# Nanobody mutations against an HPr domain

The target was an HPr domain-containing protein from the candidate phyla of bacteria, and the sequence used may be one domain of a larger protein. Its binding site combined a largely hydrophobic stretch of helix with a neighboring strand and loop, where acidic residues alternate with valines.

Target sequence: MIREKITILNENGLHALPASRFVRLAEKFKSDVTIAKDDVEVSGKSIMGILTLACEKGSKVVLTTSGDDEEKAMNALRKILEGQD

The binder was a nanobody of 126 residues, starting from this sequence: EVQLVESGGGLVQPGGSLRLSCAASGRTSGIKAMAWYRQAPGKGRELVAGILGSGGTLYADSVKGRFTISRDNAKNTLYLQMNSLRPEDTAVYYCAADVLRPSYDGGGKLVLKEYWGQGTLVTVSS

This is the structural model for those sequences.
Amino acid sequence: MIREKITILNENGLHALPASRFVRLAEKFKSDVTIAKDDVEVSGKSIMGILTLACEKGSKVVLTTSGDDEEKAMNALRKILEGQD
Amino acid sequence: EVQLVESGGGLVQPGGSLRLSCAASGRTSGIKAMAWYRQAPGKGRELVAGILGSGGTLYADSVKGRFTISRDNAKNTLYLQMNSLRPEDTAVYYCAADVLRPSYDGGGKLVLKEYWGQGTLVTVSS
Repeated sequence: MIREKITILNENGLHALPASRFVRLAEKFKSDVTIAKDDVEVSGKSIMGILTLACEKGSKVVLTTSGDDEEKAMNALRKILEGQD
Repeated sequence: EVQLVESGGGLVQPGGSLRLSCAASGRTSGIKAMAWYRQAPGKGRELVAGILGSGGTLYADSVKGRFTISRDNAKNTLYLQMNSLRPEDTAVYYCAADVLRPSYDGGGKLVLKEYWGQGTLVTVSS
């Protein structure tokens, strides 16, 4: 299990398009993926859950990956949150 | 705990219409979002339409302009109006709700847990 505190640097936060990219990528990994904001945790594989968090640029979130490919999952998903893809 | 029961599925000809219903019961005050998903044979489950607690809606590109999601808060019922149906819309349709719940880890954290109905079959065929 890897847990990281990440500040969202993506200009559009995790709204429609970035949220869709995040979920589509998360679904490719076997690891469980969770993202938390303000002590509310949602599955990183749930598009409706992610949209419900309402993350904006500057939001501080906790990303957790757990499974055989947890390192690859964390590295890839962090890039989306930090605006690097 | 939230329970979801779908109804309204069936056999319909191409170009036809169906209206799906999903009745929510239990601790429904914690529902923050509801959605319809579908799963065709041999495919993964995909989002069809969703409605957020704010009232905002979203649709898969494949159904925009043909399907309409709505919710009757007084009846705790989610609807999907499906018009201009095509054979590729054939699938089991699932209702889902994202419900805010306490985390079992303790410490006062909340989790958004996703509940699912059992599905209703829609077949679009001549």

All structures here were modeled, and every effect on binding is a computed estimate that no experiment has checked. Residues are numbered sequentially along each chain, without an antibody numbering scheme.

In the starting model, the nanobody's Ala33, Ala35, Leu47, Leu52 and Leu58 gathered around Ile47, Met48 and Leu51 of the target helix. Its long third binding loop, CDR3, made backbone hydrogen bonds to target Asp39 and Glu41. Each mutant was made from, and compared with, the best design up to that point, called the reference. All mutations were in the nanobody.

Mutant 1. Leu110Tyr scored above the starting design and became the reference. Like the leucine before it, this CDR3 tyrosine formed backbone hydrogen bonds with target Asp39 and Glu41 and rested against Val40. Elsewhere, the binder's Leu112 gained contact with target Val40, while its Ala33 lost target Met48. Tyrosine suits an extended backbone and may have helped the loop settle along the strand, but the contacts offered no clear explanation.

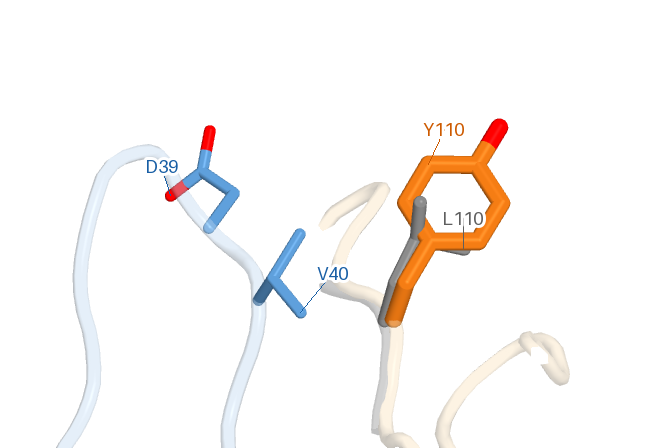
Leu110Tyr beside target Asp39 and Val40, with the old side chain in gray, the new one in orange and target residues in blue. The close-ups each come from a single predicted structure, whose polar contacts are dashed; only those that persist from model to model count as bonds in the text.

Mutant 2. Ile51Val, Leu58Trp and Tyr110Ile together were strongly disfavored by the calculation and were dropped. The mutant could not be placed reliably on the target, so only the old contacts offer clues. In CDR2, Ile51 had only grazed target Met48, whereas Leu58 had lain against both Met48 and Leu51. A bulky tryptophan may have crowded that helix surface, although the loss of Tyr110 along the target strand could also have contributed.

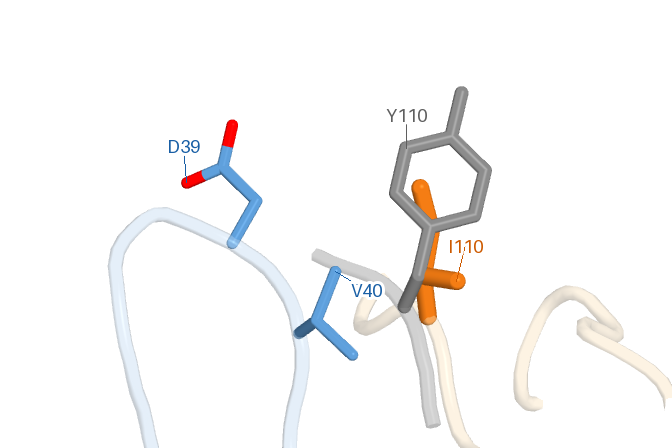
Tyr110Ile, shown with target Asp39 and Val40.

Mutant 3. The CDR3 combination Leu100Asn, Lys109Asp and Glu114Asp scored far below the reference and was discarded. No dependable model of the complex emerged. The original residues had touched target Val40, touched Asp39 and hydrogen-bonded to Ser46, respectively. Each mutation had a plausible cost: asparagine is a poor partner for valine, an aspartate at 109 could repel target Asp39, and the shorter acid at 114 might not reach the serine.

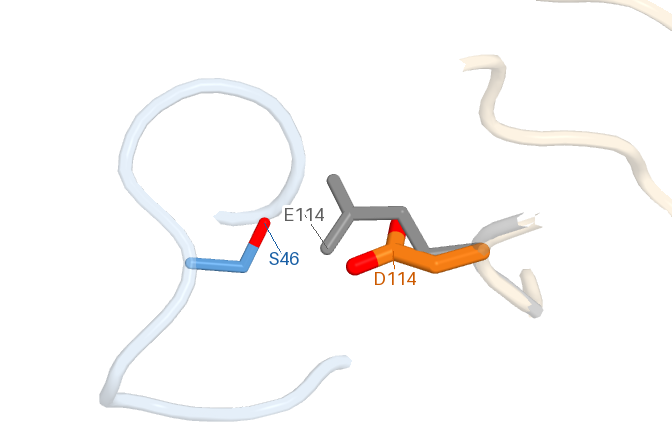
Glu114Asp near target Ser46, with the mutant superimposed on the reference pose.

Mutant 4. Asp98Leu with Gly107Pro was predicted to be helpful, and both CDR3 mutations entered the reference. Asp98 had hovered at the edge of contact with target Ser46, Met48 and Gly49, and leucine now packed against the latter two. Replacing a charge with a hydrocarbon beside this nonpolar patch probably made it easier to bury. Pro107 had no consistent target contact but might have stiffened the loop, so neither mutation can take sole credit. The gain came even though binder Leu52 lost target Met48, binder Lys109 loosened from target Asp39, and binder Asp105 approached the similarly charged target Glu41.

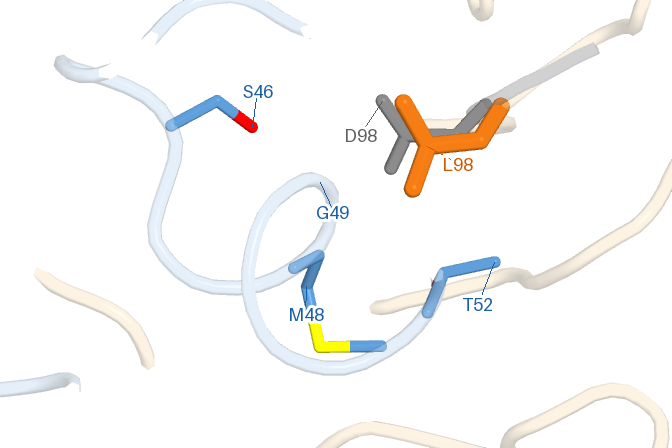
Asp98Leu among target Ser46, Met48, Gly49 and Thr52.

Mutant 5. Tyr110Lys plus Glu114Ile was inferior by the score, leaving the reference unchanged. Lys110 preserved the backbone bonds to target Asp39 and Glu41 and leaned on Val40. Isoleucine, which has no polar side-chain atoms, gave up the hydrogen bond from position 114 to target Ser46. Binder Leu47 and Leu98 also lost target Ile47 and Gly49, respectively, suggesting a poorer fit around the helix.

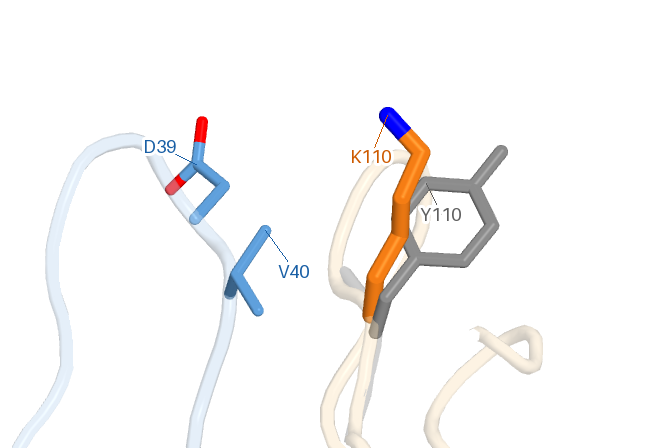
Tyr110Lys next to target Asp39 and Val40.

Mutant 6. The calculation disfavored Ile51Leu, Tyr110Val and Glu114Tyr as a set, and none was kept. Position 51 stayed marginal to target Met48, Val110 retained the backbone pairing, and Tyr114 both touched and hydrogen-bonded to target Ser46. Some packing was gained elsewhere, while binder Leu98 lost target Gly49 and binder Leu100 lost target Val40. These mixed changes did not clearly account for the decline.

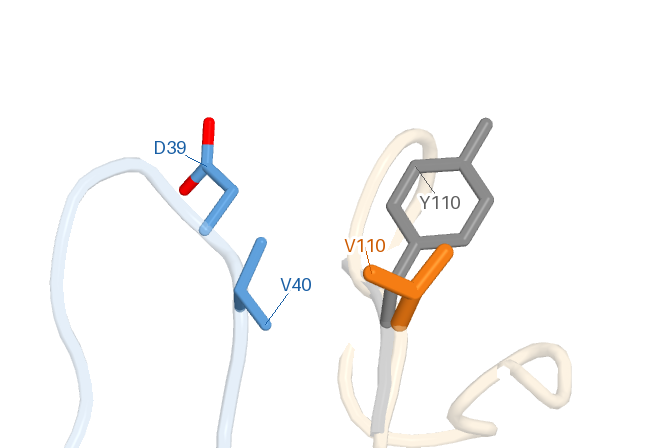
Tyr110Val with target Asp39 and Val40.

Mutant 7. Leu52Val combined with Leu98Asp scored below the reference and was set aside. The shorter valine in CDR2 hardly reached target Leu51, and the restored aspartate gave up the packing on target Met48 and Gly49. Binder Leu58 and Leu112 lost contacts as well. The result agreed with mutant 4 in suggesting that leucine suited position 98 better than aspartate, although a second mutation was present both times.

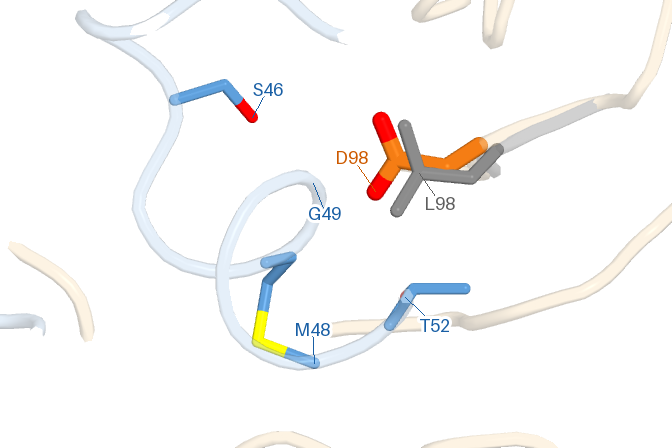
Leu98Asp facing target Ser46, Met48, Gly49 and Thr52.

Mutant 8. Ala35Phe, Asp105Tyr and Gly108Lys were jointly predicted to be very harmful, so the reference stood. In CDR1, Ala35 had touched target Met48, and phenylalanine extended to Leu51 too. New contacts appeared with target Thr52, but binder Leu47 and Leu58 both lost Met48, as though the ring had wedged into an already filled space. In CDR3, Tyr105 removed a negative charge near target Glu41 without making a lasting contact, and position 108 remained peripheral. Crowding at 35 is thus a reasonable, though unisolated, explanation.

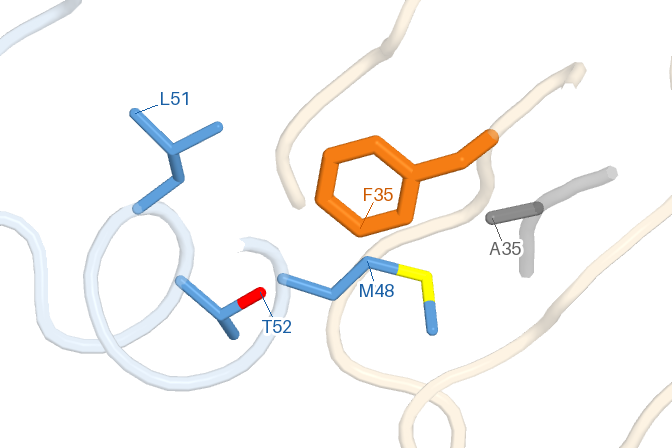
Ala35Phe beside target Met48, Leu51 and Thr52.

Mutant 9. Leu58Asp with Leu98Arg was far inferior by the score and was not retained. Its position on the target was too uncertain to interpret. Both leucines had covered target Met48, with Leu58 also meeting target Leu51 and Leu98 meeting target Gly49. Charged groups are costly to remove from water, and this nonpolar surface presumably offered little in return.

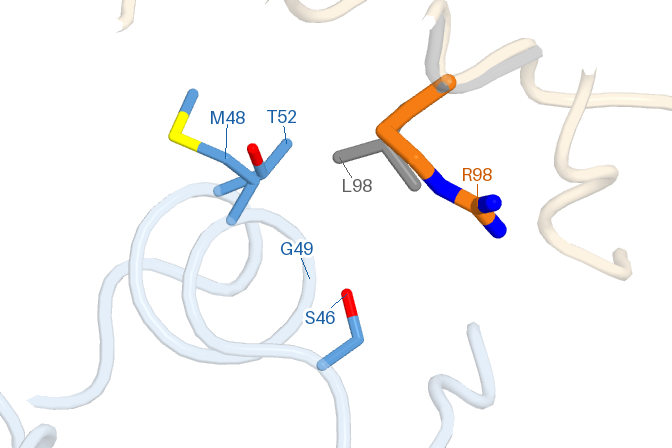
Leu98Arg overlaid on the reference pose, with target Ser46, Met48, Gly49 and Thr52.

Mutant 10. Lys109Asn and Leu112Asn together scored far below the reference, which stayed in place. The modeling gave no trustworthy bound arrangement. Lys109 had only brushed target Asp39, but Leu112 had bridged the two halves of the site, touching Val40 and Val42 on the target strand and Thr52 on the helix. Putting a small polar amide in that position seems the likelier source of the damage.

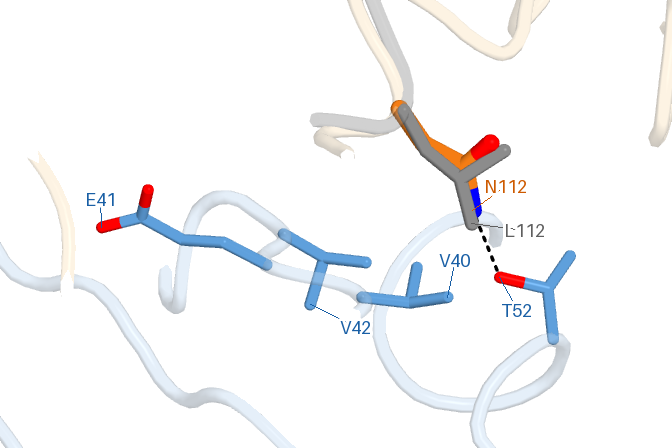
Leu112Asn with target Val40, Glu41, Val42 and Thr52.

Mutant 11. Tyr110Pro paired with Leu112Tyr was heavily disfavored by the calculation and went no further. Again the complex could not be modeled with confidence. Both original residues had hydrogen-bonded to the target backbone. Proline lacks an amide hydrogen and could have broken that pairing at 110, while tyrosine may have been too large for the space at 112.

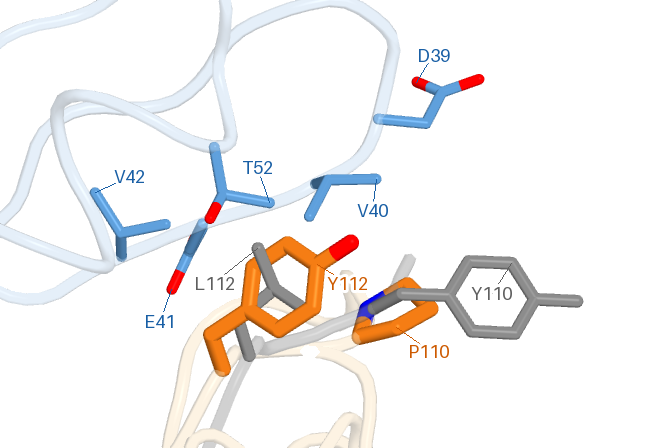
Leu112Tyr and Tyr110Pro alongside target Asp39, Val40, Glu41, Val42 and Thr52.

Mutant 12. Gly50Pro was predicted to be harmless, scoring about level with the reference, and was not adopted. This CDR2 glycine had made only glancing contact with target Met48, and proline made none consistently. Binder Leu47 lost target Met48 and binder Leu58 came off the helix, while binder Leu98 gained target Thr52. The contacts did not reveal why those losses were tolerated.

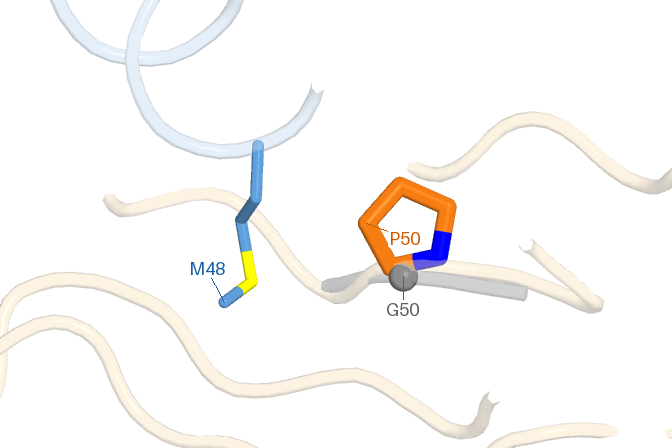
Gly50Pro near target Met48.

Mutant 13. Lys32Arg, Gly108Ala and Lys109His were favored by the calculation, and all three passed into the new reference. Positions 108 and 109 had scarcely reached target Asp39. Now Ala108 packed against target Asp39 and Val40, and His109 lay on that aspartate and hydrogen-bonded to it through both backbone and side chain. Binder Pro107 met target Arg3 and Val62, and binder Asp105 no longer sat close to target Glu41. Since Arg32 in CDR1 had no stable contact, a closer fit of CDR3 was the probable benefit, though the mutations were not tried separately.

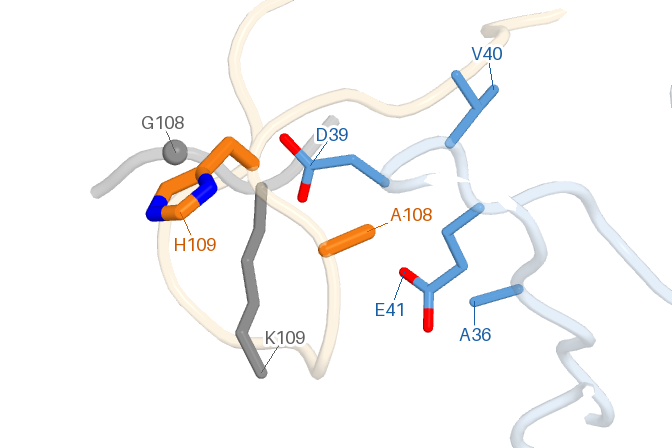
Gly108Ala and Lys109His with target Ala36, Asp39, Val40 and Glu41, the earlier binder superimposed on the mutant's pose.

Mutant 14. Leu58Gln scored about the same as the reference, so leucine stayed. Glutamine held on to target Leu51 but lost Met48, and binder Leu52 picked up target Thr52. Its methylene groups may have supplied enough packing, which suggests that position 58 did not strictly require a hydrophobic residue.

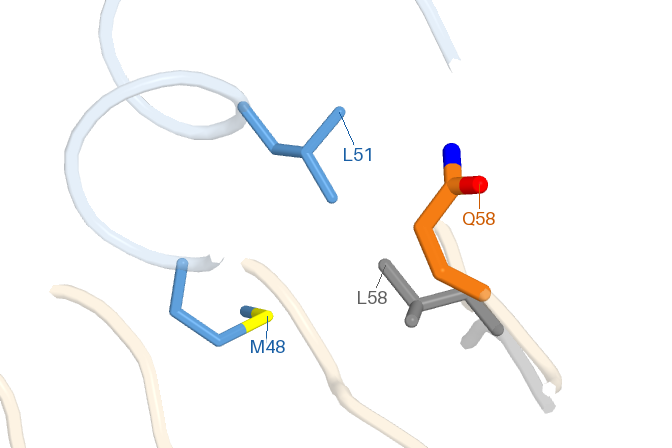
Leu58Gln beside target Met48 and Leu51.

Mutant 15. Leu98Gln was essentially neutral by the score and was not carried forward. Glutamine kept leucine's contact with target Met48, added Gly49 and formed a hydrogen bond to Ser46. That bond may have roughly repaid the cost of taking an uncharged amide out of water.

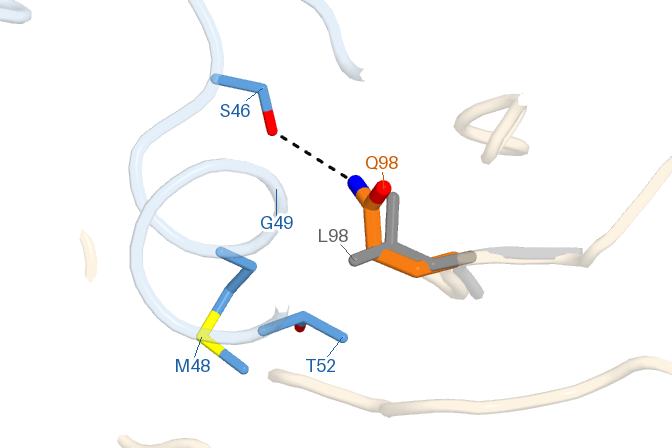
Leu98Gln among target Ser46, Met48, Gly49 and Thr52.

Mutant 16. Ser103Glu with Leu112His was predicted to be harmful, and the reference was kept. Histidine preserved leucine's contacts and added a hydrogen bond to target Thr52, but it placed a polar ring against target Val40 and Val42. Elsewhere in CDR3, Glu103 brought a negative charge close to target Glu41, which serine had only skimmed, and binder Leu100 lost target Val40. Either repulsion or buried polarity could have outweighed the new bond.

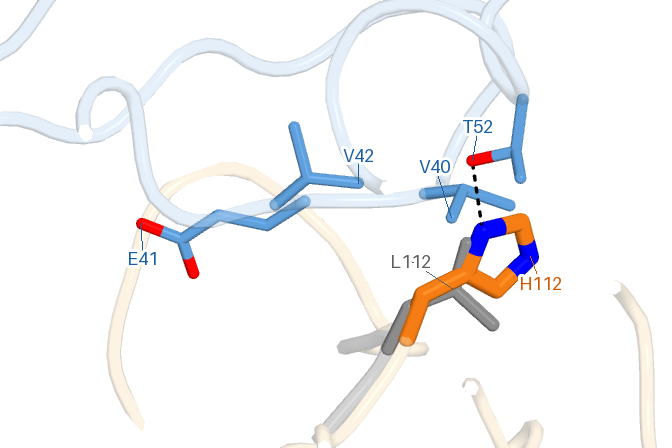
Leu112His with target Val40, Glu41, Val42 and Thr52.

Mutant 17. Leu98Arg alone scored far below the reference and was rejected. Like glutamine, arginine touched target Met48 and hydrogen-bonded to Ser46. However, binder Ala35 lost target Met48, and the framework residue Tyr37 lost both target Ile47 and Met48, despite new contacts elsewhere. Given that glutamine was tolerated, arginine's charge or extra length probably disturbed the packing around the methionine.

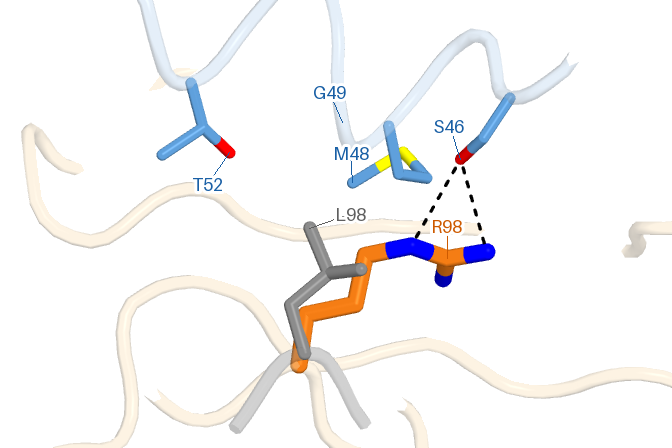
Leu98Arg facing target Ser46, Met48, Gly49 and Thr52.

The best design overall was mutant 13, which scored far above the start and had a confidently predicted interface. It carried Lys32Arg, Asp98Leu, Gly107Pro, Gly108Ala, Lys109His and Leu110Tyr.

Final sequence: EVQLVESGGGLVQPGGSLRLSCAASGRTSGIRAMAWYRQAPGKGRELVAGILGSGGTLYADSVKGRFTISRDNAKNTLYLQMNSLRPEDTAVYYCAALVLRPSYDGPAHYVLKEYWGQGTLVTVSS

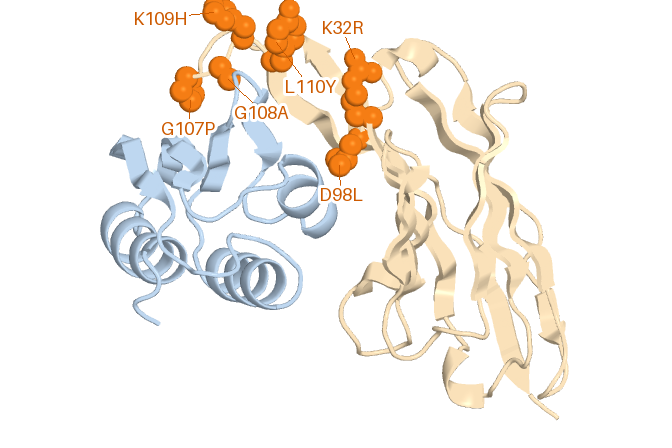
The whole final complex, with the target in pale blue, the binder in pale orange and the side chains that differ from the start as orange spheres.

On the target helix, the predictions favored a snug, uncharged cover for Ile47, Met48 and Leu51, supplied by binder Ala35, Tyr37, Leu47, Leu58 and Leu98. Leucine or glutamine served about equally at 58 and at 98. Beside this patch, binder Glu114 offered a hydrogen bond to target Ser46.

Along the target strand, they favored backbone pairing through binder positions 110 and 112, with tyrosine at 110 and leucines at 100 and 112 against the target's valines. The compact Pro107 and Ala108 and the hydrogen-bonding His109 extended the binder's reach around target Asp39.

The clearest thing to avoid was arginine at binder position 98. With less certainty, because they were tried only in combinations, the predictions also argued against aspartate at 58 or 98, large rings at 35 or 58, proline at 110, polar or bulky replacements at 112, and added acids near target Asp39 and Glu41.